# Designing a minibinder for an acyl carrier protein

The target is an acyl carrier protein from Sphingomonadaceae, a type of protein that ferries growing acyl chains between enzymes. The site is largely helical, with adjoining loops, and mixes hydrophobic side chains with polar and charged ones.

Target sequence: MEQSRAAILETIQGIVESVLGVPGVAMTEDTTAQDVDGWDSLTHVQIIVAIEQHYNIRFSFSEVAQLENAGSLIDAVLRHTGG

Starting minibinder, 94 residues: SLLEEEEELVLMYAIVYVDKNGNTQVDIIPPEDVEELEGDEEVSKEEFKKYYGDTIEFIDKNGNIQEVKMEDVIDIRPMMMNPFDVKKYLKKLQ

The predicted pose of the binder on its target:
């Protein structure tokens, strides 16, 4: 079942805020981990797993390695849920 | 990538498990414990049970020793991590 990119971005933003314990993370599709305080290697894993659990999907190692920004993460979600 | 410079990234393994409160947690396992396993593929729990026995011990992200039954492990997967973050995390344990 397809979801809009805006809805997926909102979901990802909420997950990032929850994992990092920070409010008001303003994300766009161009946002990278370096743009967000507290998003490091460990919290990256936590964020990815939380997204997988939310959508009931599993990203491959290659997909995670190829992520460049929130936009590519949305693309990965869409490939598994609507694509 | 979404992370820092890729040339310095280190292979680690993430353990996804149910903690004593029934909550799903994610922590890391040092790569030396998983060297004999397939690289970017999902690790068999049978392989880990053979190596670790019925439980796995590790130090979680808060510095606490966790002892988790293999039956409570949901997934163990490879992840690339920034070496400074690995050192920071392991320094808390040393």

All structures, and all calls on whether a mutation helps, harms or preserves binding, are computed rather than measured. Each variant is built on the running best and compared with it. Mutations are always in the binder, and target residues are identified as such.

## 1. Leu2Glu + Pro78Leu + Asp85Met

Q: Does the Leu2Glu + Pro78Leu + Asp85Met variant gain or lose affinity for the target?

A: It is predicted to lose a great deal. In the starting design, Leu2 lies in a loop against target His44, Leu67, Glu68 and Asn69. Pro78, in strand 5, touches target Phe61, while Asp85, in helix 3, hydrogen-bonds to target Ser41.

The variant cannot be placed reliably on the target, so its contacts are unknown. Adding charge at position 2 or removing the carboxylate at 85 could be costly, but no single mutation can be blamed. The starting design remains the running best.

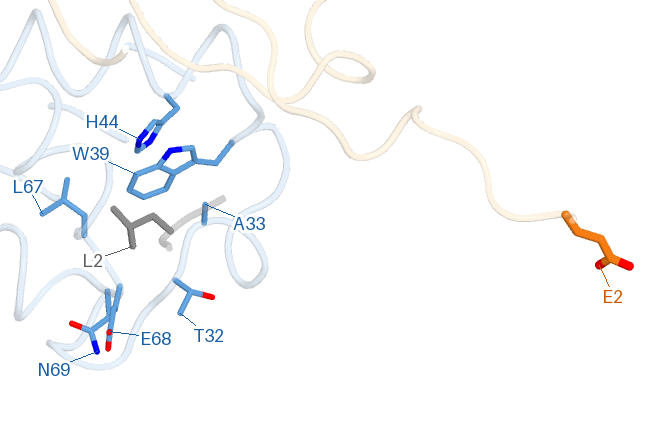
Leu2Glu is overlaid on the earlier pose, with the old side chain gray, the new one orange and target residues, including His44 and Leu67, blue. Only one of the repeated predictions is pictured each time, with dashes for its possible hydrogen bonds; the description keeps to bonds found in a majority of the models.

## 2. Glu36Asp

Q: Is Glu36Asp expected to be affinity-enhancing or affinity-reducing?

A: It is expected to be neither. This helix 1 side chain shortens by one carbon and keeps its charge, and neither version makes lasting contact with the target. The mutation is not kept.

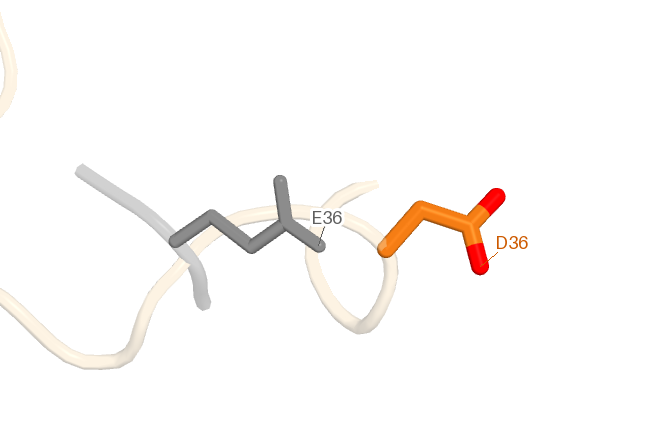
Glu36Asp is shown with the old binder overlaid on the new pose and no target residue nearby.

## 3. Leu2Phe + Asp40Tyr + Glu42Asp

Q: How would Leu2Phe + Asp40Tyr + Glu42Asp change the interaction with the target?

A: It is predicted to strengthen it. Phe2 retains leucine's contacts, including backbone hydrogen bonds to target Ala33 and Leu67, and also reaches target Thr32, Trp39 and Ala70. In another binder loop, Tyr40 finds no stable partner, and Asp42 gives up glutamate's salt bridge to target Arg58.

The larger ring plausibly fills its partly hydrophobic niche better, although the three mutations are not tested separately. All three enter the running best.

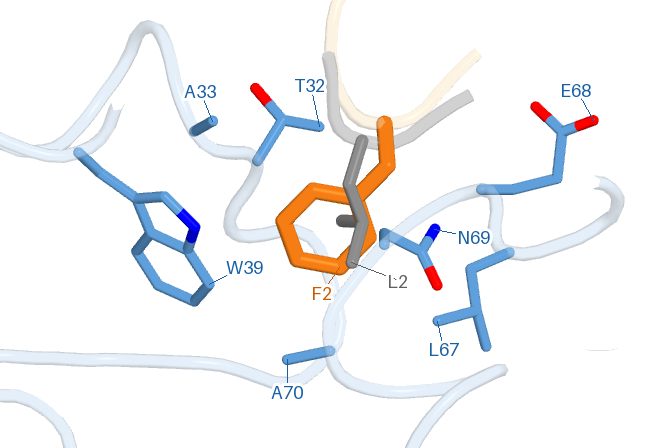
Leu2Phe is shown among target residues including Ala33, Trp39, Leu67 and Ala70.

## 4. Phe84Ala

Q: What happens to affinity when Phe84Ala is introduced into the binder?

A: Predicted affinity rises. Neither residue at this helix 3 position engages the target steadily. Elsewhere, Thr24 picks up contact with target Gln53 and Lys61 with target Leu42, while Met79 leaves target Val64. Removing the bulky ring may let the binder settle differently. Ala84 is carried forward.

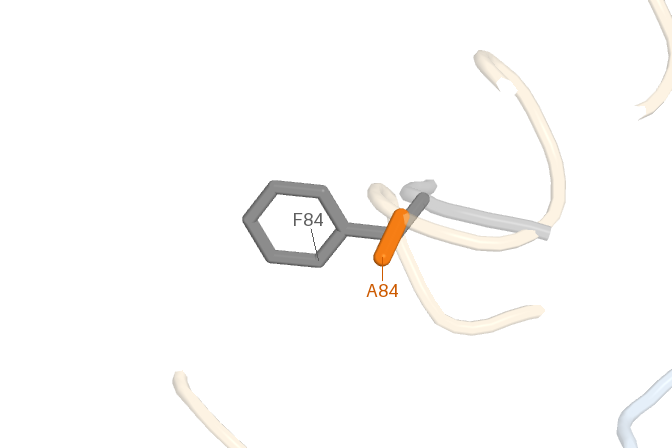
Phe84Ala is shown with no target residue close enough to draw.

## 5. Glu57Asn

Q: True or false: the Glu57Asn variant binds less tightly than the running best.

A: False; it is predicted to bind more tightly. Position 57, in strand 3, loses its negative charge and has no regular target partner before or after. The benefit may be indirect: the Val26 backbone gains a hydrogen bond to target Gln46 and Met79 reaches target Leu42, although Val26 parts from target Val45 and Lys61 from target Leu42. Asn57 joins the running best.

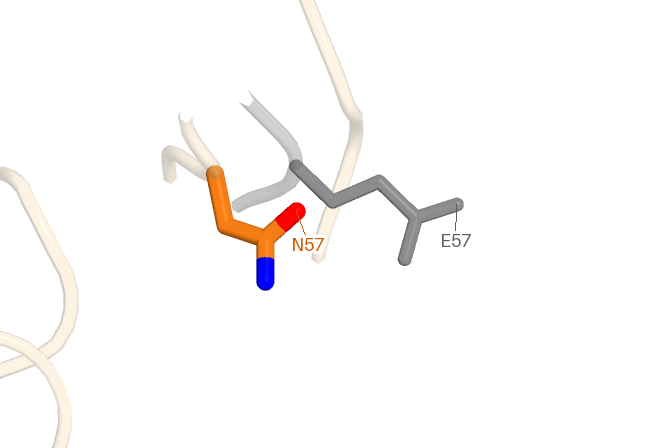
Glu57Asn is shown without any neighboring target residue.

## 6. Asn82Pro

Q: With Asn82Pro, is binding tightened or loosened?

A: Loosened, going by the prediction. The loop residue Asn82 forms a backbone hydrogen bond with target Ser41, whereas proline only grazes that serine. Proline lacks an amide hydrogen and restricts the backbone, either of which could explain the lost bond. Asn82 stays.

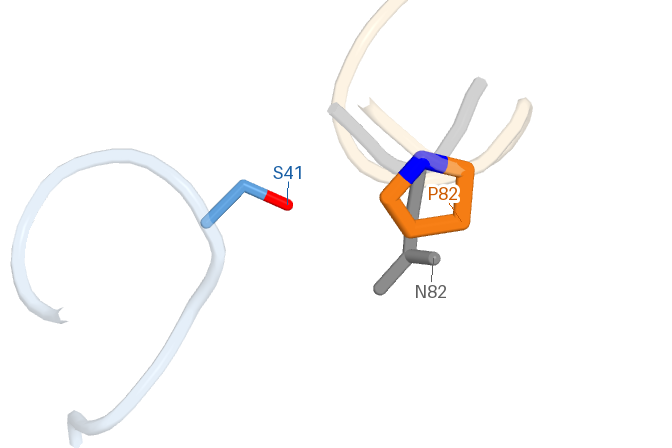
Asn82Pro is shown beside target Ser41.

## 7. Glu4Phe

Q: Does the Glu4Phe variant gain or lose affinity?

A: Neither; predicted affinity is about the same. Glu4, in the N-terminal loop, rests against target Gln34, while phenylalanine finds no lasting contact. The glutamate's contact therefore seems to contribute little. The running best is unchanged.

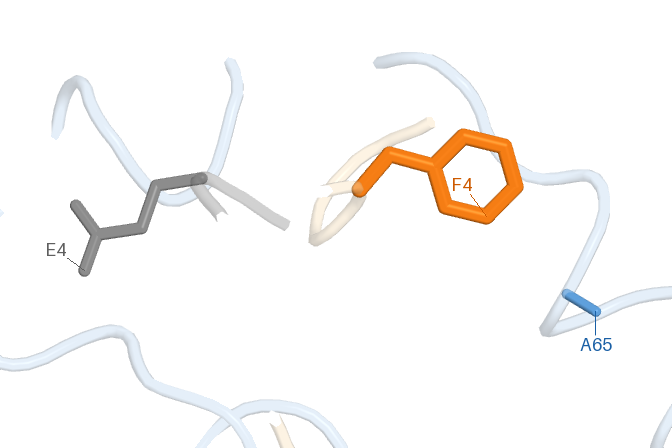
Glu4Phe is shown near target Ala65, with the old binder overlaid on the new pose.

## 8. Ile15Val

Q: Is Ile15Val expected to enhance or reduce affinity?

A: It is expected to reduce it sharply. Neither side chain at this strand 1 position holds on to the target. In strand 2, however, Val26 trades target Gln46 and Val49 for target Val45, and Ile28 loses target Leu42. Isoleucine's extra methyl group may support the internal packing that positions these strands. Ile15 is retained.

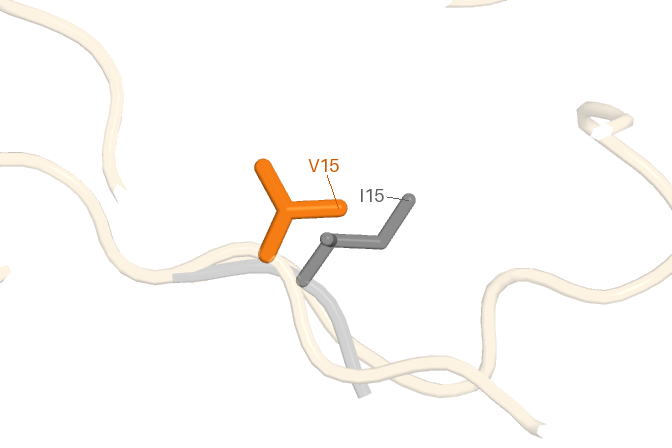
Ile15Val is shown with no target residue in range.

## 9. Asp33Glu

Q: How would Asp33Glu change the interaction?

A: It would weaken it, according to the prediction. This helix 1 side chain grows by one carbon with the same charge, and neither form touches the target consistently. The contacts do not explain the loss. Asp33 stays.

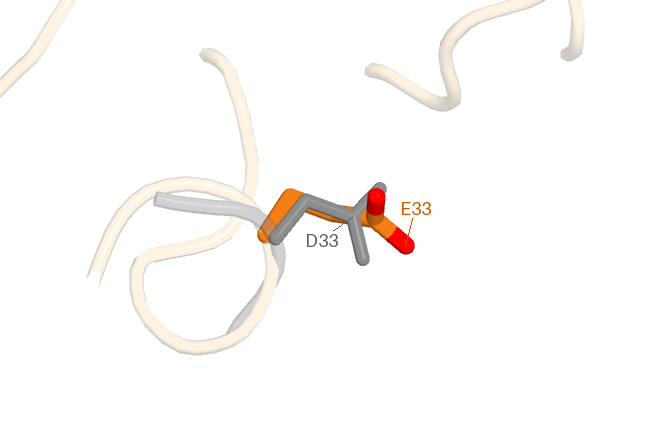
Asp33Glu is shown with no target residue nearby.

## 10. Glu5Ser

Q: What happens to affinity when Glu5Ser is introduced?

A: Computed affinity falls. Neither loop residue has a steady target partner, but the strand contacts rearrange. Thr24 loses its hydrogen bond and packing with target Gln53, the backbone bond to target Gln46 passes from Val26 to Thr24, and Ala14 and Val26 meet target Val45. This suggests that the sheet slips along the target, though why serine would cause that is unclear. Glu5 is kept.

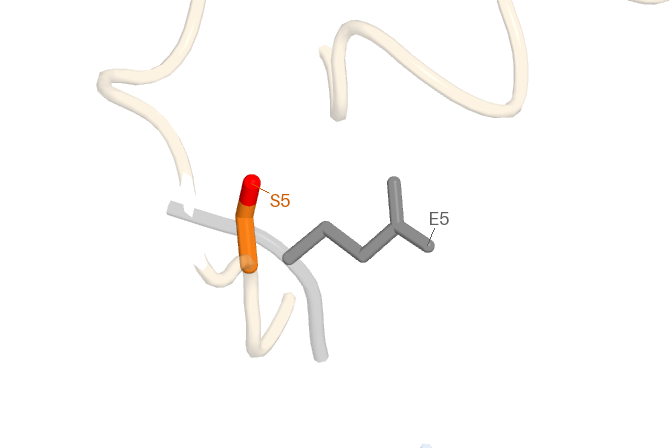
Glu5Ser is shown with no target residue close enough to include.

## 11. Thr24Leu

Q: True or false: the Thr24Leu variant binds less tightly than the running best.

A: True, its predicted binding is weaker. Thr24, in strand 2, both touches and hydrogen-bonds to target Gln53. Leucine preserves the touch but has no hydroxyl, and the bond disappears. Ile28 also loses target Leu42, and Glu41 loses target Phe61. A small polar side chain seems the better match for glutamine's amide, and Thr24 remains.

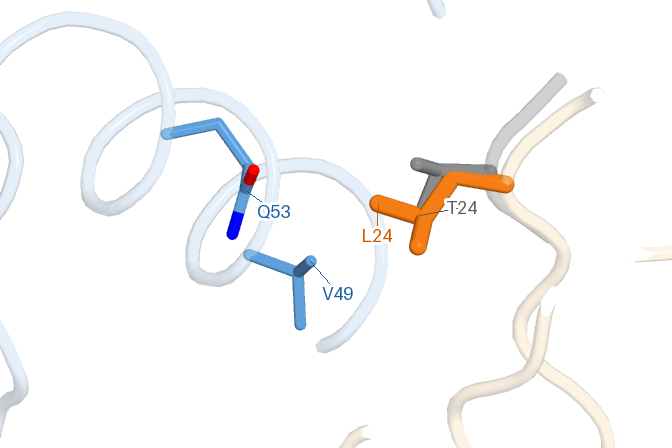
Thr24Leu is shown with target Val49 and Gln53.

## 12. Val73Ile

Q: With Val73Ile, is binding tightened or loosened?

A: Loosened, as modelled. Neither residue at this loop position makes sustained target contact, but Ile28 separates from target Leu42 while Val26 gains target Val45. The added bulk may nudge the binder's sheet from within. The mutation is dropped.

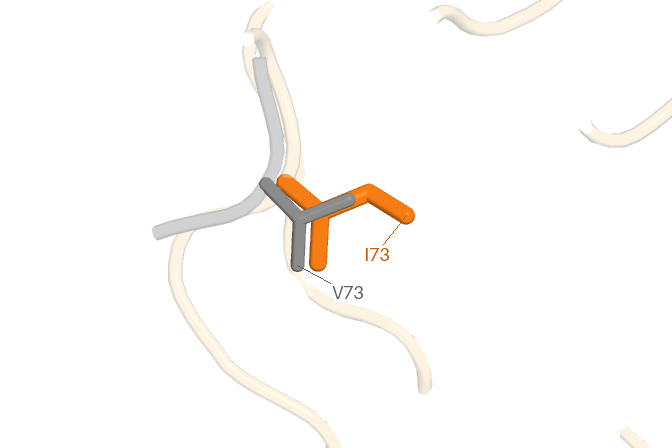
Val73Ile is shown without nearby target residues.

## 13. Phe2Glu

Q: Does the Phe2Glu variant gain or lose affinity?

A: It loses heavily in predicted affinity. In the running best, Phe2 nestles among target residues including Trp39, His44, Ala70 and Leu73, and its backbone hydrogen-bonds to target Ala33, Leu67 and Glu68. Glutamate maintains none of this. Burying a carboxylate among nonpolar groups is costly, which probably dislodges side chain and backbone together. Phe2 stays.

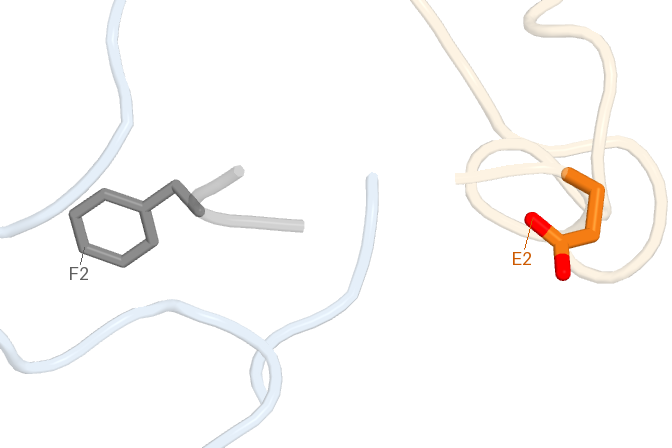
Phe2Glu is shown with the old binder overlaid on the new pose and no target residue in range.

## 14. Ile76Ser

Q: Is Ile76Ser expected to be affinity-enhancing or affinity-reducing?

A: It is expected to be strongly reducing. Both residues at this strand 5 position merely brush target Arg58. Farther away, Thr24 loses packing with target Gln53 and Val26 loses target Gln46 and Val49, while new contacts form with target Val45 and Val64. A small polar replacement may undermine the hydrophobic packing that holds the sheet in shape. Ile76 is retained.

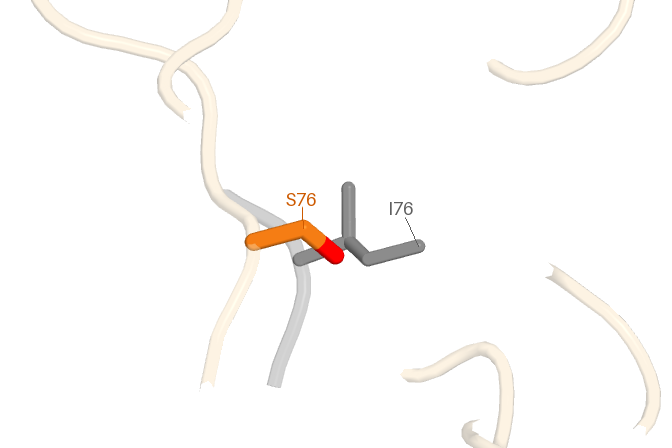
Ile76Ser is shown with no target residue close enough to draw.

## 15. Met79Leu

Q: How would Met79Leu change the interaction?

A: It is predicted to weaken it greatly. Met79, in strand 5, spans target Leu42 and Val45, whereas leucine keeps only the valine. Both side chains are hydrophobic, so shape is the likely difference: methionine is long and flexible, and branched leucine has less reach. Met79 stays.

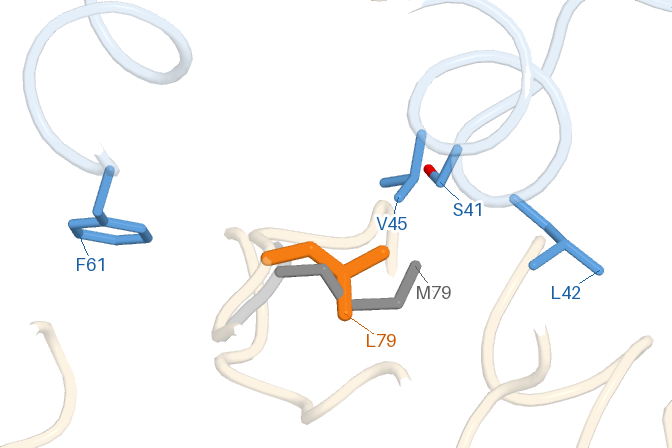
Met79Leu is shown with target Ser41, Leu42, Val45 and Phe61.

## 16. Phe2Tyr

Q: What happens to affinity when Phe2Tyr is introduced?

A: Predicted affinity falls. Tyrosine sustains neither phenylalanine's packing around target Trp39, Leu67 and Leu73 nor its backbone hydrogen bonds. Thr24 also loses packing with target Gln53. The niche may offer no room or polar partner for the added hydroxyl. Phe2 is kept.

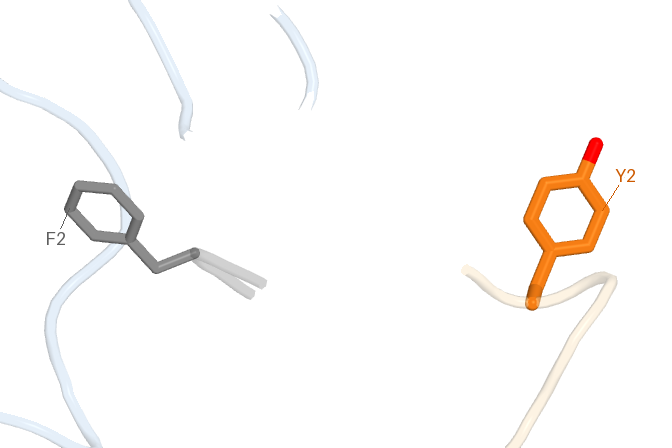
Phe2Tyr is shown with the old binder overlaid on the new pose and no target residue nearby.

## The overall best design

Variant 5 is the overall best, carrying Leu2Phe + Asp40Tyr + Glu42Asp + Glu57Asn + Phe84Ala. It is predicted to bind far better than the starting design, and its interface is modelled with confidence.

Final sequence: SFLEEEEELVLMYAIVYVDKNGNTQVDIIPPEDVEELEGYEDVSKEEFKKYYGDTINFIDKNGNIQEVKMEDVIDIRPMMMNPADVKKYLKKLQ

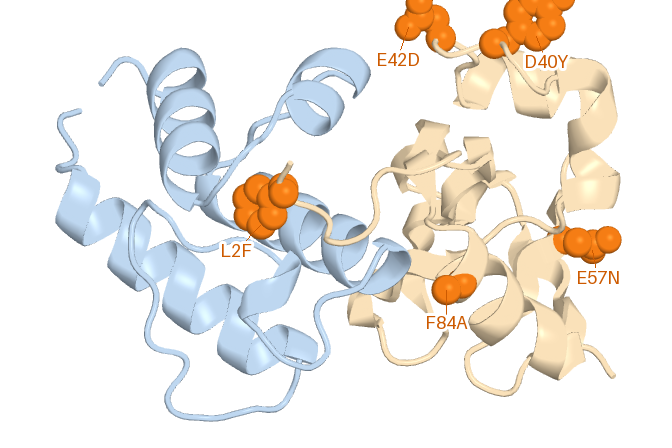
The final complex shows the target in pale blue, the binder in pale orange and side chains that differ from the start as orange spheres.

## What this target wants from a binder

The predictions favor a nonpolar anchor at binder position 2, with phenylalanine fitting among target Trp39, His44, Leu67 and Leu73. They also favor flexible methionine at 79, across target Leu42 and Val45, and hydrogen-bonding threonine at 24, facing target Gln53. Position 82 does better with a backbone able to bond to target Ser41.

Other modelled contacts are not tested individually. Val16 and Val26 cover target Val49, Pro78 and Met80 meet target Phe61, and Asp85 hydrogen-bonds to target Ser41. Asp75, Arg77 and Lys88 form salt bridges with target Arg58, Glu52 and Asp40, respectively.

Away from the main contacts, the predictions favor Ala84 and Asn57, and preserving Glu5, Asp33, Val73 and especially Ile15 and Ile76. They argue against glutamate or tyrosine at 2, leucine at 24 or 79, and proline at 82, and against assuming that a conservative swap outside the interface is harmless.